# Design review: a minibinder against ribosomal protein bL25

The starting design was an 84-residue minibinder that sat mainly across residues 78 to 84 of its target, large ribosomal subunit protein bL25 from Neisseria meningitidis serogroup C / serotype 2a. All structures and binding effects described here came from computation, not experiment.

Target sequence: MTYEIQASVREAQGTGASRRLRREGQIPGILYGEGQEPVAIAVDHKTVFYALEKESFHTALIKLSLNGETKDVIVRDFQMHPFRREVQHIDFQAVKADQPVRIRVPLHIVNAENSQAVKLQGGRVSLLNTSVEVVALPANIPAFLDLDCAEVVAGDILHLSDIKLPEGVESVSLKRNENLAVATVTGKKR

Starting binder: GSEDDLPVLFGFREGGREYLVNLGPPKSEDEREFRRLFREFRRLAERRDERAEDVNDQMRRLARRNPALRGMFQYMQFYILYSQ

Folding the sequences together gives this model.
Amino acid sequence: MTYEIQASVREAQGTGASRRLRREGQIPGILYGEGQEPVAIAVDHKTVFYALEKESFHTALIKLSLNGETKDVIVRDFQMHPFRREVQHIDFQAVKADQPVRIRVPLHIVNAENSQAVKLQGGRVSLLNTSVEVVALPANIPAFLDLDCAEVVAGDILHLSDIKLPEGVESVSLKRNENLAVATVTGKKR
Amino acid sequence: GSEDDLPVLFGFREGGREYLVNLGPPKSEDEREFRRLFREFRRLAERRDERAEDVNDQMRRLARRNPALRGMFQYMQFYILYSQ
Repeated sequence: MTYEIQASVREAQGTGASRRLRREGQIPGILYGEGQEPVAIAVDHKTVFYALEKESFHTALIKLSLNGETKDVIVRDFQMHPFRREVQHIDFQAVKADQPVRIRVPLHIVNAENSQAVKLQGGRVSLLNTSVEVVALPANIPAFLDLDCAEVVAGDILHLSDIKLPEGVESVSLKRNENLAVATVTGKKR
Repeated sequence: GSEDDLPVLFGFREGGREYLVNLGPPKSEDEREFRRLFREFRRLAERRDERAEDVNDQMRRLARRNPALRGMFQYMQFYILYSQ
């Protein structure tokens, strides 16, 4: 999915300026990366809030328009208000098509309903981490990774090596020979 | 214990899917402090206490200083987003 976001440069000011910006329907943020000094930006709250709710936004290559120029960016961080439907801050990182980026990609449990653990042992699969850190070129960043649980049984522990990695995507930890556990399977073995 | 665990609500498919995540014991003092702040944050936010905003900011600063915590902070923001 392709996302486009309009941004404007803002004067970096204290807490009061940020609150005023939010009252006017905008979100303060930072754009950084690619050897440039960080730039304080403002973006439309409604646009960004709707985008943040989509899982695909967090791994997408975003077209950010700033000062009449379009930059390829990824979402780096965001901050929610604790109990209002409000995004308080968003950070973007500029990327280049030929430079790998390090990013966390959501992990999805698939086919667990077909497993012995779920069908016969009253079990379920529980993630130890909901995302996996990978390195990939921007165009190769997957929207999510599948953890295939069709063959799990109660008491199993699933690891990074059990994840189907698309072409061009490498796990940071696996590359370092760290086959971390990513899920556990509960259930009664009798 | 369970107070050291940080639950994560995970709605990466539209329609909301919930995953319960057991993080195990903290692996560093920064992680322990982060989890303490998260428990305080939850308590304050449930009461709609404005101090929750300050605690959220403290967690953000800690995560910026410690790259190992950035993933946890991101999950927390997703938890907030999907629980509203």

Residues belong to the binder unless labelled as the target's. Binder helix 2 lay along target Gln79, Pro82 and Gln88, while helix 3 set Leu81 against target Phe49, Leu52, Glu53 and Met80. Asn56 and Gln77 both hydrogen-bonded to the backbone of target Met80, and strand 1 reached target Lys54, Glu55 and His108. Each candidate was built on and compared with the reference, the best design at that point.

## Helix 2 and its neighbours

The Glu53 to Tyr candidate was predicted to bind more weakly than the reference. The ring still lay against target Pro82 and Gln88, but the hydrogen bond to the latter disappeared, as did Asp57's to target Gln79. Together, these polar losses may explain the decline.

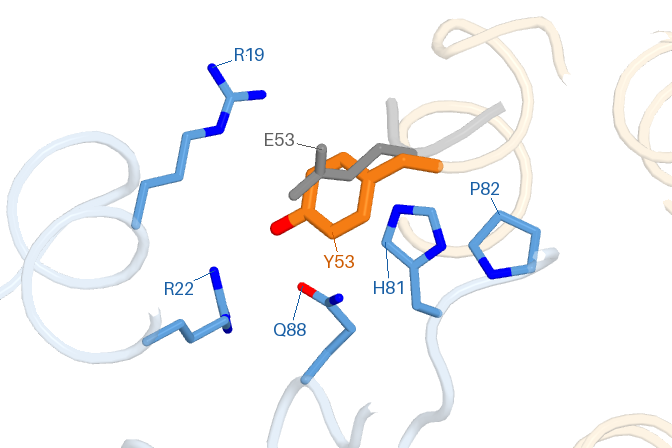
Glu53 to Tyr near target Pro82 and Gln88, with the old side chain gray, the new one orange and target residues blue. These views use one predicted model apiece and draw its polar contacts as dashes; the text goes by what most predictions agree on, which may be fewer bonds.

Grafting Asn56 to Tyr and Gln74 to Tyr onto the reference left its modelled grip unchanged. Position 56 kept its bond to the target Met80 backbone, and Tyr74 in helix 3 gained contact with target Asp77 and Phe78. Losses elsewhere, including Glu50's salt bridge to target Arg84, may have offset this.

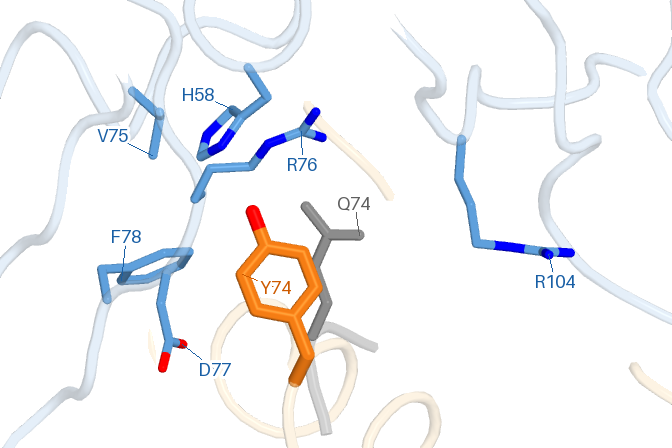
Gln74 to Tyr near target Asp77, Phe78 and Arg104.

Glu53 to Phe with Asp57 to Asn was computed to be binding-neutral. Like tyrosine, phenylalanine gave up the hydrogen bond to target Gln88, but this time position 57 kept its bond to target Gln79, possibly softening the loss.

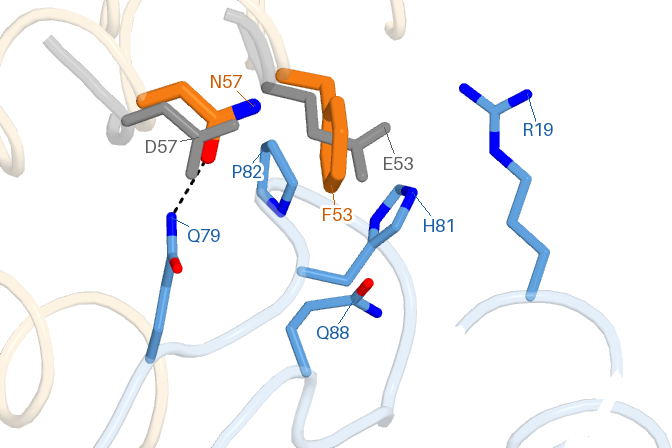
Glu53 to Phe and Asp57 to Asn near target Gln79, Pro82 and Gln88.

## The strands and the flanking helices

For the candidate carrying Phe12 to Tyr and Phe41 to Trp, predicted binding was on par with the reference. Position 12 in strand 1 let go of target Glu55 and His108, while the larger ring at 41, in helix 1, stayed against target Pro82.

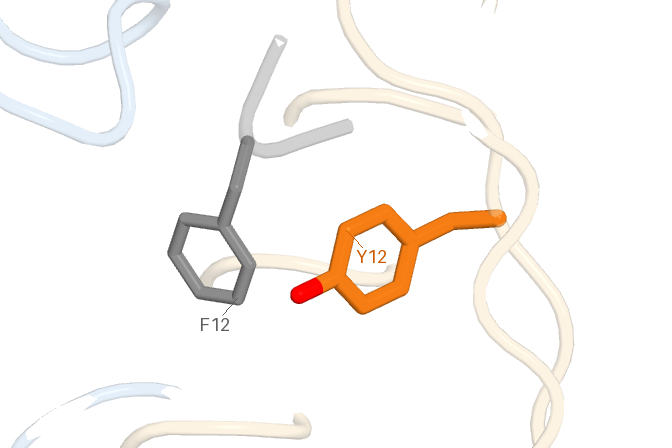
Phe12 to Tyr, with the old binder laid onto the new pose.

Introducing Gln77 to Tyr and Leu81 to Ile into helix 3 loosened the modelled grip. Tyr77 lacked glutamine's bond to the target Met80 backbone, Ile81 left the largely hydrophobic patch leucine had occupied, and the binder shifted. Either the lost amide or the altered branching could have been responsible.

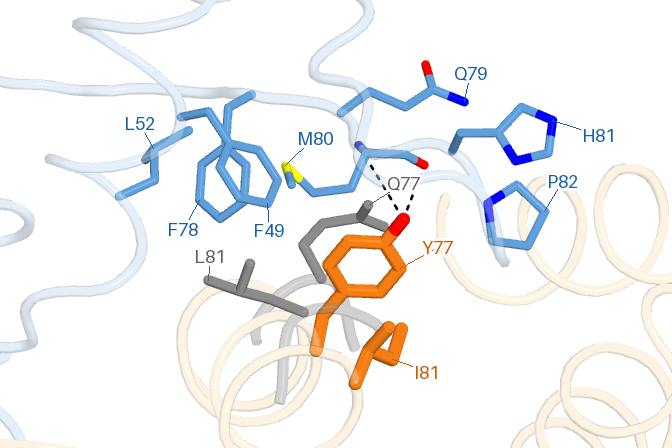
Gln77 to Tyr and Leu81 to Ile near target Phe49, Leu52, Phe78 and Met80.

Tyr19 to Arg, in strand 2, made little difference to predicted binding. Tyrosine had only grazed target His108 and Ile109, and arginine found no lasting partner, so there was apparently little to lose.

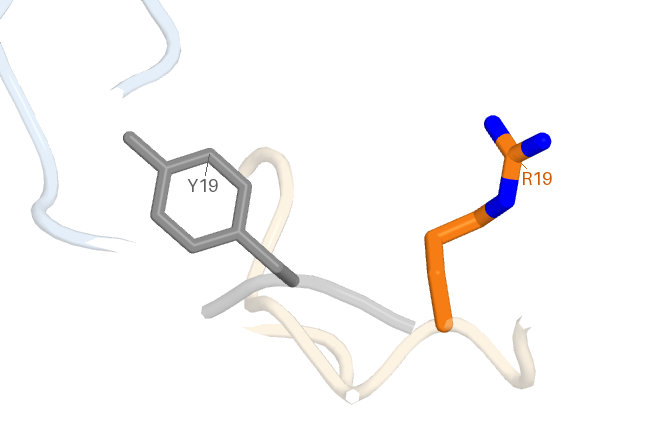
Tyr19 to Arg, with the old binder superimposed on the new pose.

With Glu53 to Phe and Phe78 to Tyr, computed binding was weaker than the reference's. The hydrogen bonds from position 53 to target Gln88 and from Asp57 to target Gln79 both went. In helix 3, Tyr78 gained a hydrogen bond to target His58 but lost contact with target Phe78. Neither swap could be blamed alone.

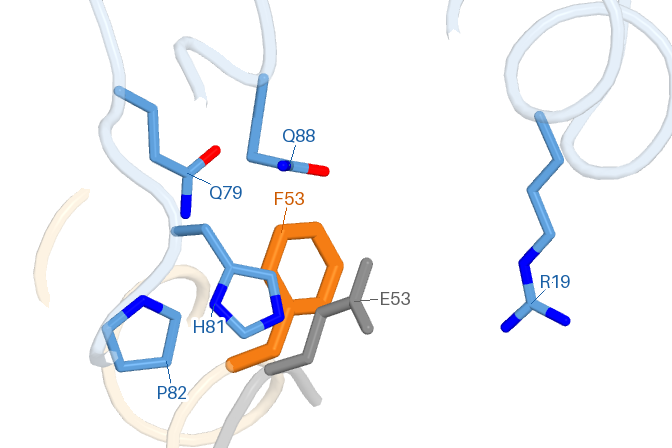
Glu53 to Phe near target Gln79, Pro82 and Gln88.

## The loops and the interface rim

Adding Arg48 to Ile and Gln84 to Glu greatly loosened the predicted grip. Arg48, in a loop, had rested on target Phe83 and bonded to its backbone, while the terminal Gln84 had skimmed target residues 81 to 85. The candidate could not be placed reliably, so no new contacts explained the drop.

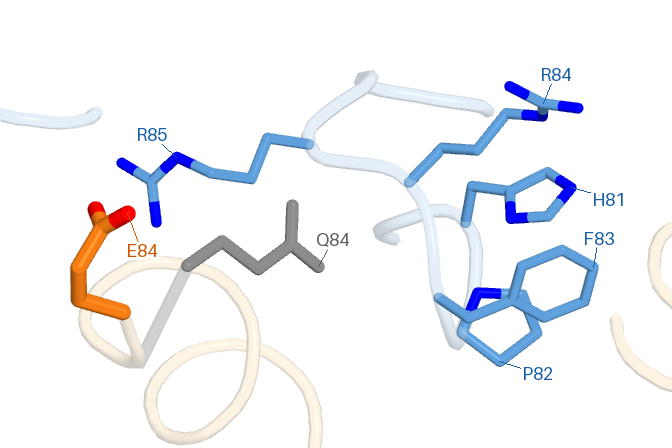
Gln84 to Glu near target His81 through Arg85.

Phe10 to Tyr, in strand 1, was neutral for modelled binding. Tyrosine reached target Pro106 and Thr130, where phenylalanine had made no consistent contact, but the added packing brought no clear benefit.

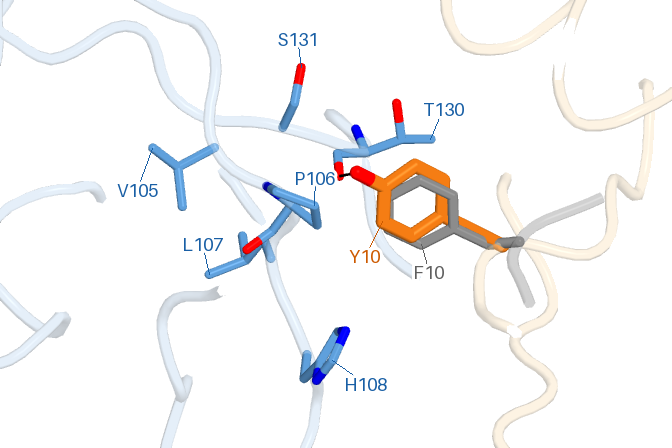
Phe10 to Tyr near target Pro106 and Thr130.

The candidate combining Arg48 to Lys and Phe73 to Trp was predicted to bind more strongly than the reference. Lys48 stayed against target Phe83 without the backbone bond. In helix 3, where Phe73 had made only glancing contact, Trp73 lay on target Gln79 and hydrogen-bonded to target Asp77. Arg60 also moved its hydrogen bond from target Gln79 to target His89. Tryptophan's ring NH, which phenylalanine lacks, plausibly suited the acidic partner, though the swaps were not separated. Both were carried forward.

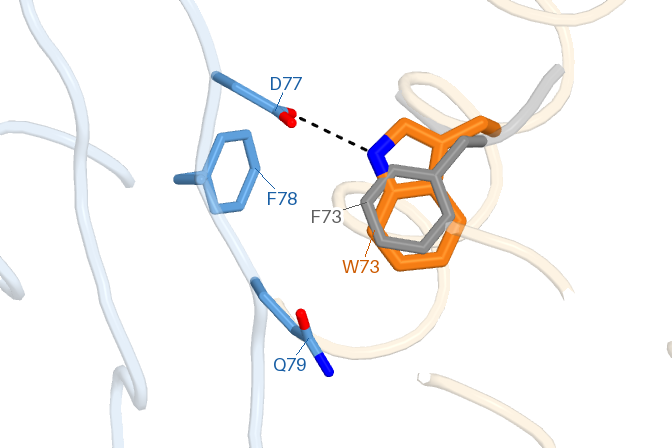
Phe73 to Trp near target Asp77, Phe78 and Gln79.

## The strand edge

Grafting Val21 to Lys and Asn22 to His onto the new reference left its computed grip about the same. Position 21 lost target Thr130, and strand 2 lost its backbone pairing with target Leu127. The binder shifted, and new contacts, including His22 against target Ile157 and Ala181, perhaps compensated.

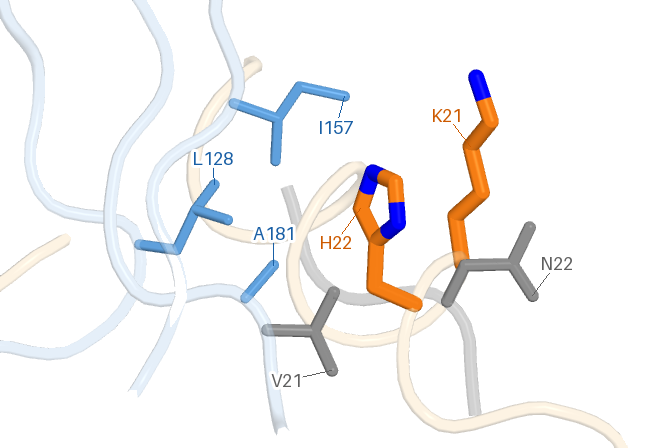
Val21 to Lys and Asn22 to His near target Leu128, Ile157 and Ala181, with the old binder overlaid on the new pose.

Glu14 to Leu with Leu23 to Trp helped predicted binding greatly. Both strand positions had hardly met the target. Now Leu14 lay against target Glu53 and Glu55, Trp23 met target Asn129, and Tyr19 gained a hydrogen bond to target Glu55. Removing a negative charge beside two glutamates may have relieved repulsion, but the gain belonged to the pair, and both entered the reference.

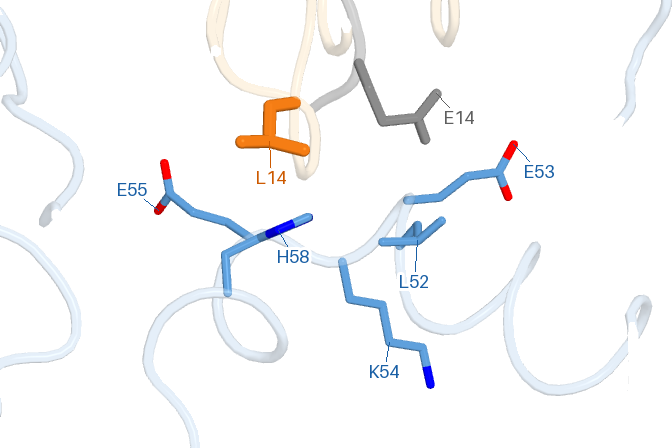
Glu14 to Leu near target Glu53 and Glu55, with the old binder laid onto the new pose.

## The helical face

The Ala45 to Ser candidate had weaker modelled binding than the reference. Alanine's methyl group, on helix 1, had rested on target Pro82, which serine only brushed. A hydroxyl probably suited this nonpolar spot less well.

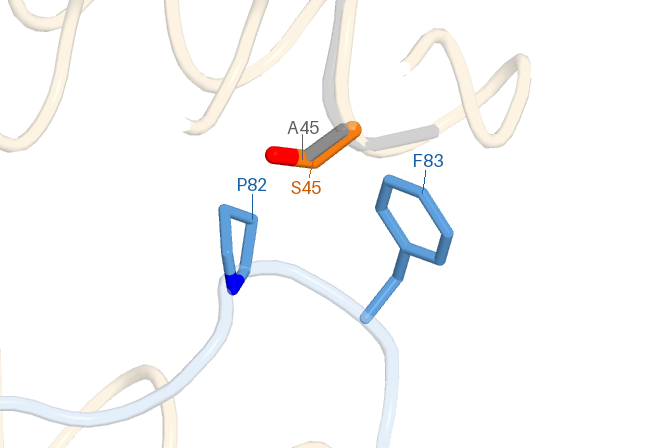
Ala45 to Ser near target Pro82 and Phe83.

Introducing Arg60 to Ala and Phe78 to Trp left the predicted grip essentially unchanged. Alanine gave up a hydrogen bond to target His89 and a salt bridge to target Asp91, and Arg64's bridge went too. Trp78 kept the old packing, bonded to target His58 and reached target Pro106, so gains and losses may have cancelled.

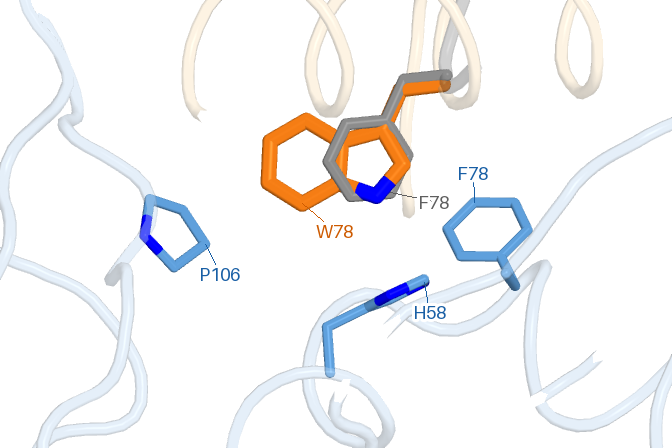
Phe78 to Trp near target His58, Phe78 and Pro106.

On this reference, Glu53 to Tyr severely hindered computed binding. The glutamate had by now formed a hydrogen bond to target His81 and a salt bridge to target Arg84, whereas tyrosine merely leaned on target Pro82 and Gln88. Losing a charge pair may explain why the same swap cost more than before.

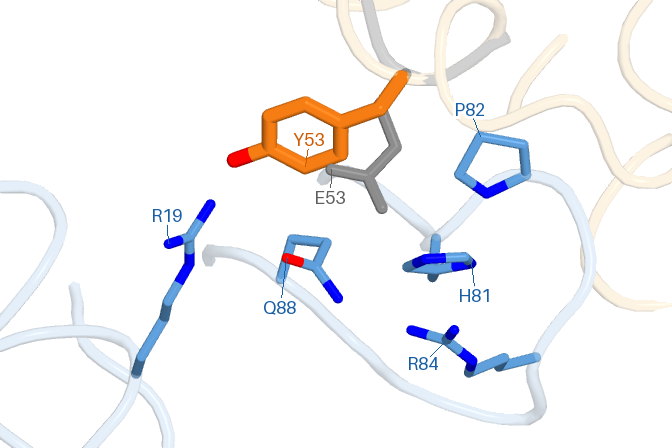
Glu53 to Tyr near target His81, Pro82, Arg84 and Gln88.

For Tyr75 to Ser, predicted binding was stronger than the reference's. This helix 3 position traded packing against target Leu127 for a hydrogen bond to target Thr130. Phe12 and Tyr19 also settled against that threonine, suggesting that the smaller side chain made room, although Trp23 lost its contact. The swap was kept.

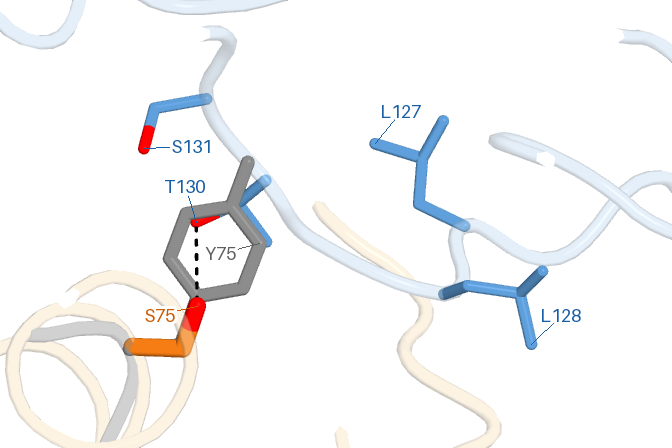
Tyr75 to Ser near target Leu127 and Thr130.

## The whole interface

The best design carried Glu14 to Leu, Leu23 to Trp, Arg48 to Lys, Phe73 to Trp and Tyr75 to Ser. It was predicted to bind far better than the start, with a confidently modelled interface.

Final binder: GSEDDLPVLFGFRLGGREYLVNWGPPKSEDEREFRRLFREFRRLAERKDERAEDVNDQMRRLARRNPALRGMWQSMQFYILYSQ

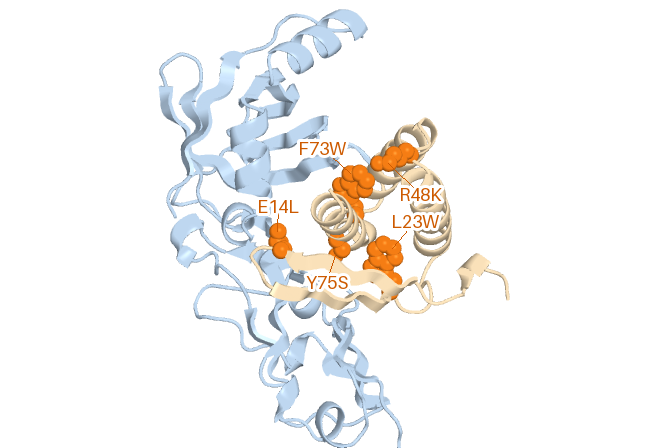
The final complex, with the target pale blue, the binder pale orange and side chains that differ from the start as orange spheres.

The predictions favored a binder that surrounded target Pro82 with nonpolar groups, such as Phe41, Ala45 and Ala52, and kept glutamate at 53. Amides at 56 and 77 held the target Met80 backbone, Leu81 covered the neighbouring patch, and an aromatic ring at 78 met target His58 and Phe78. Leu20 and Asn22 paired with the backbone of target Leu127, though one candidate did about as well without this.

Around that core, the predictions favored a small polar residue at 75 and, on paired evidence only, uncharged Leu14 with Trp23 and hydrogen-bonding Trp73 with Lys48. They disfavored tyrosine at 53, serine at 45, and the combinations Tyr77 with Ile81, Phe53 with Tyr78, and especially Ile48 with Glu84.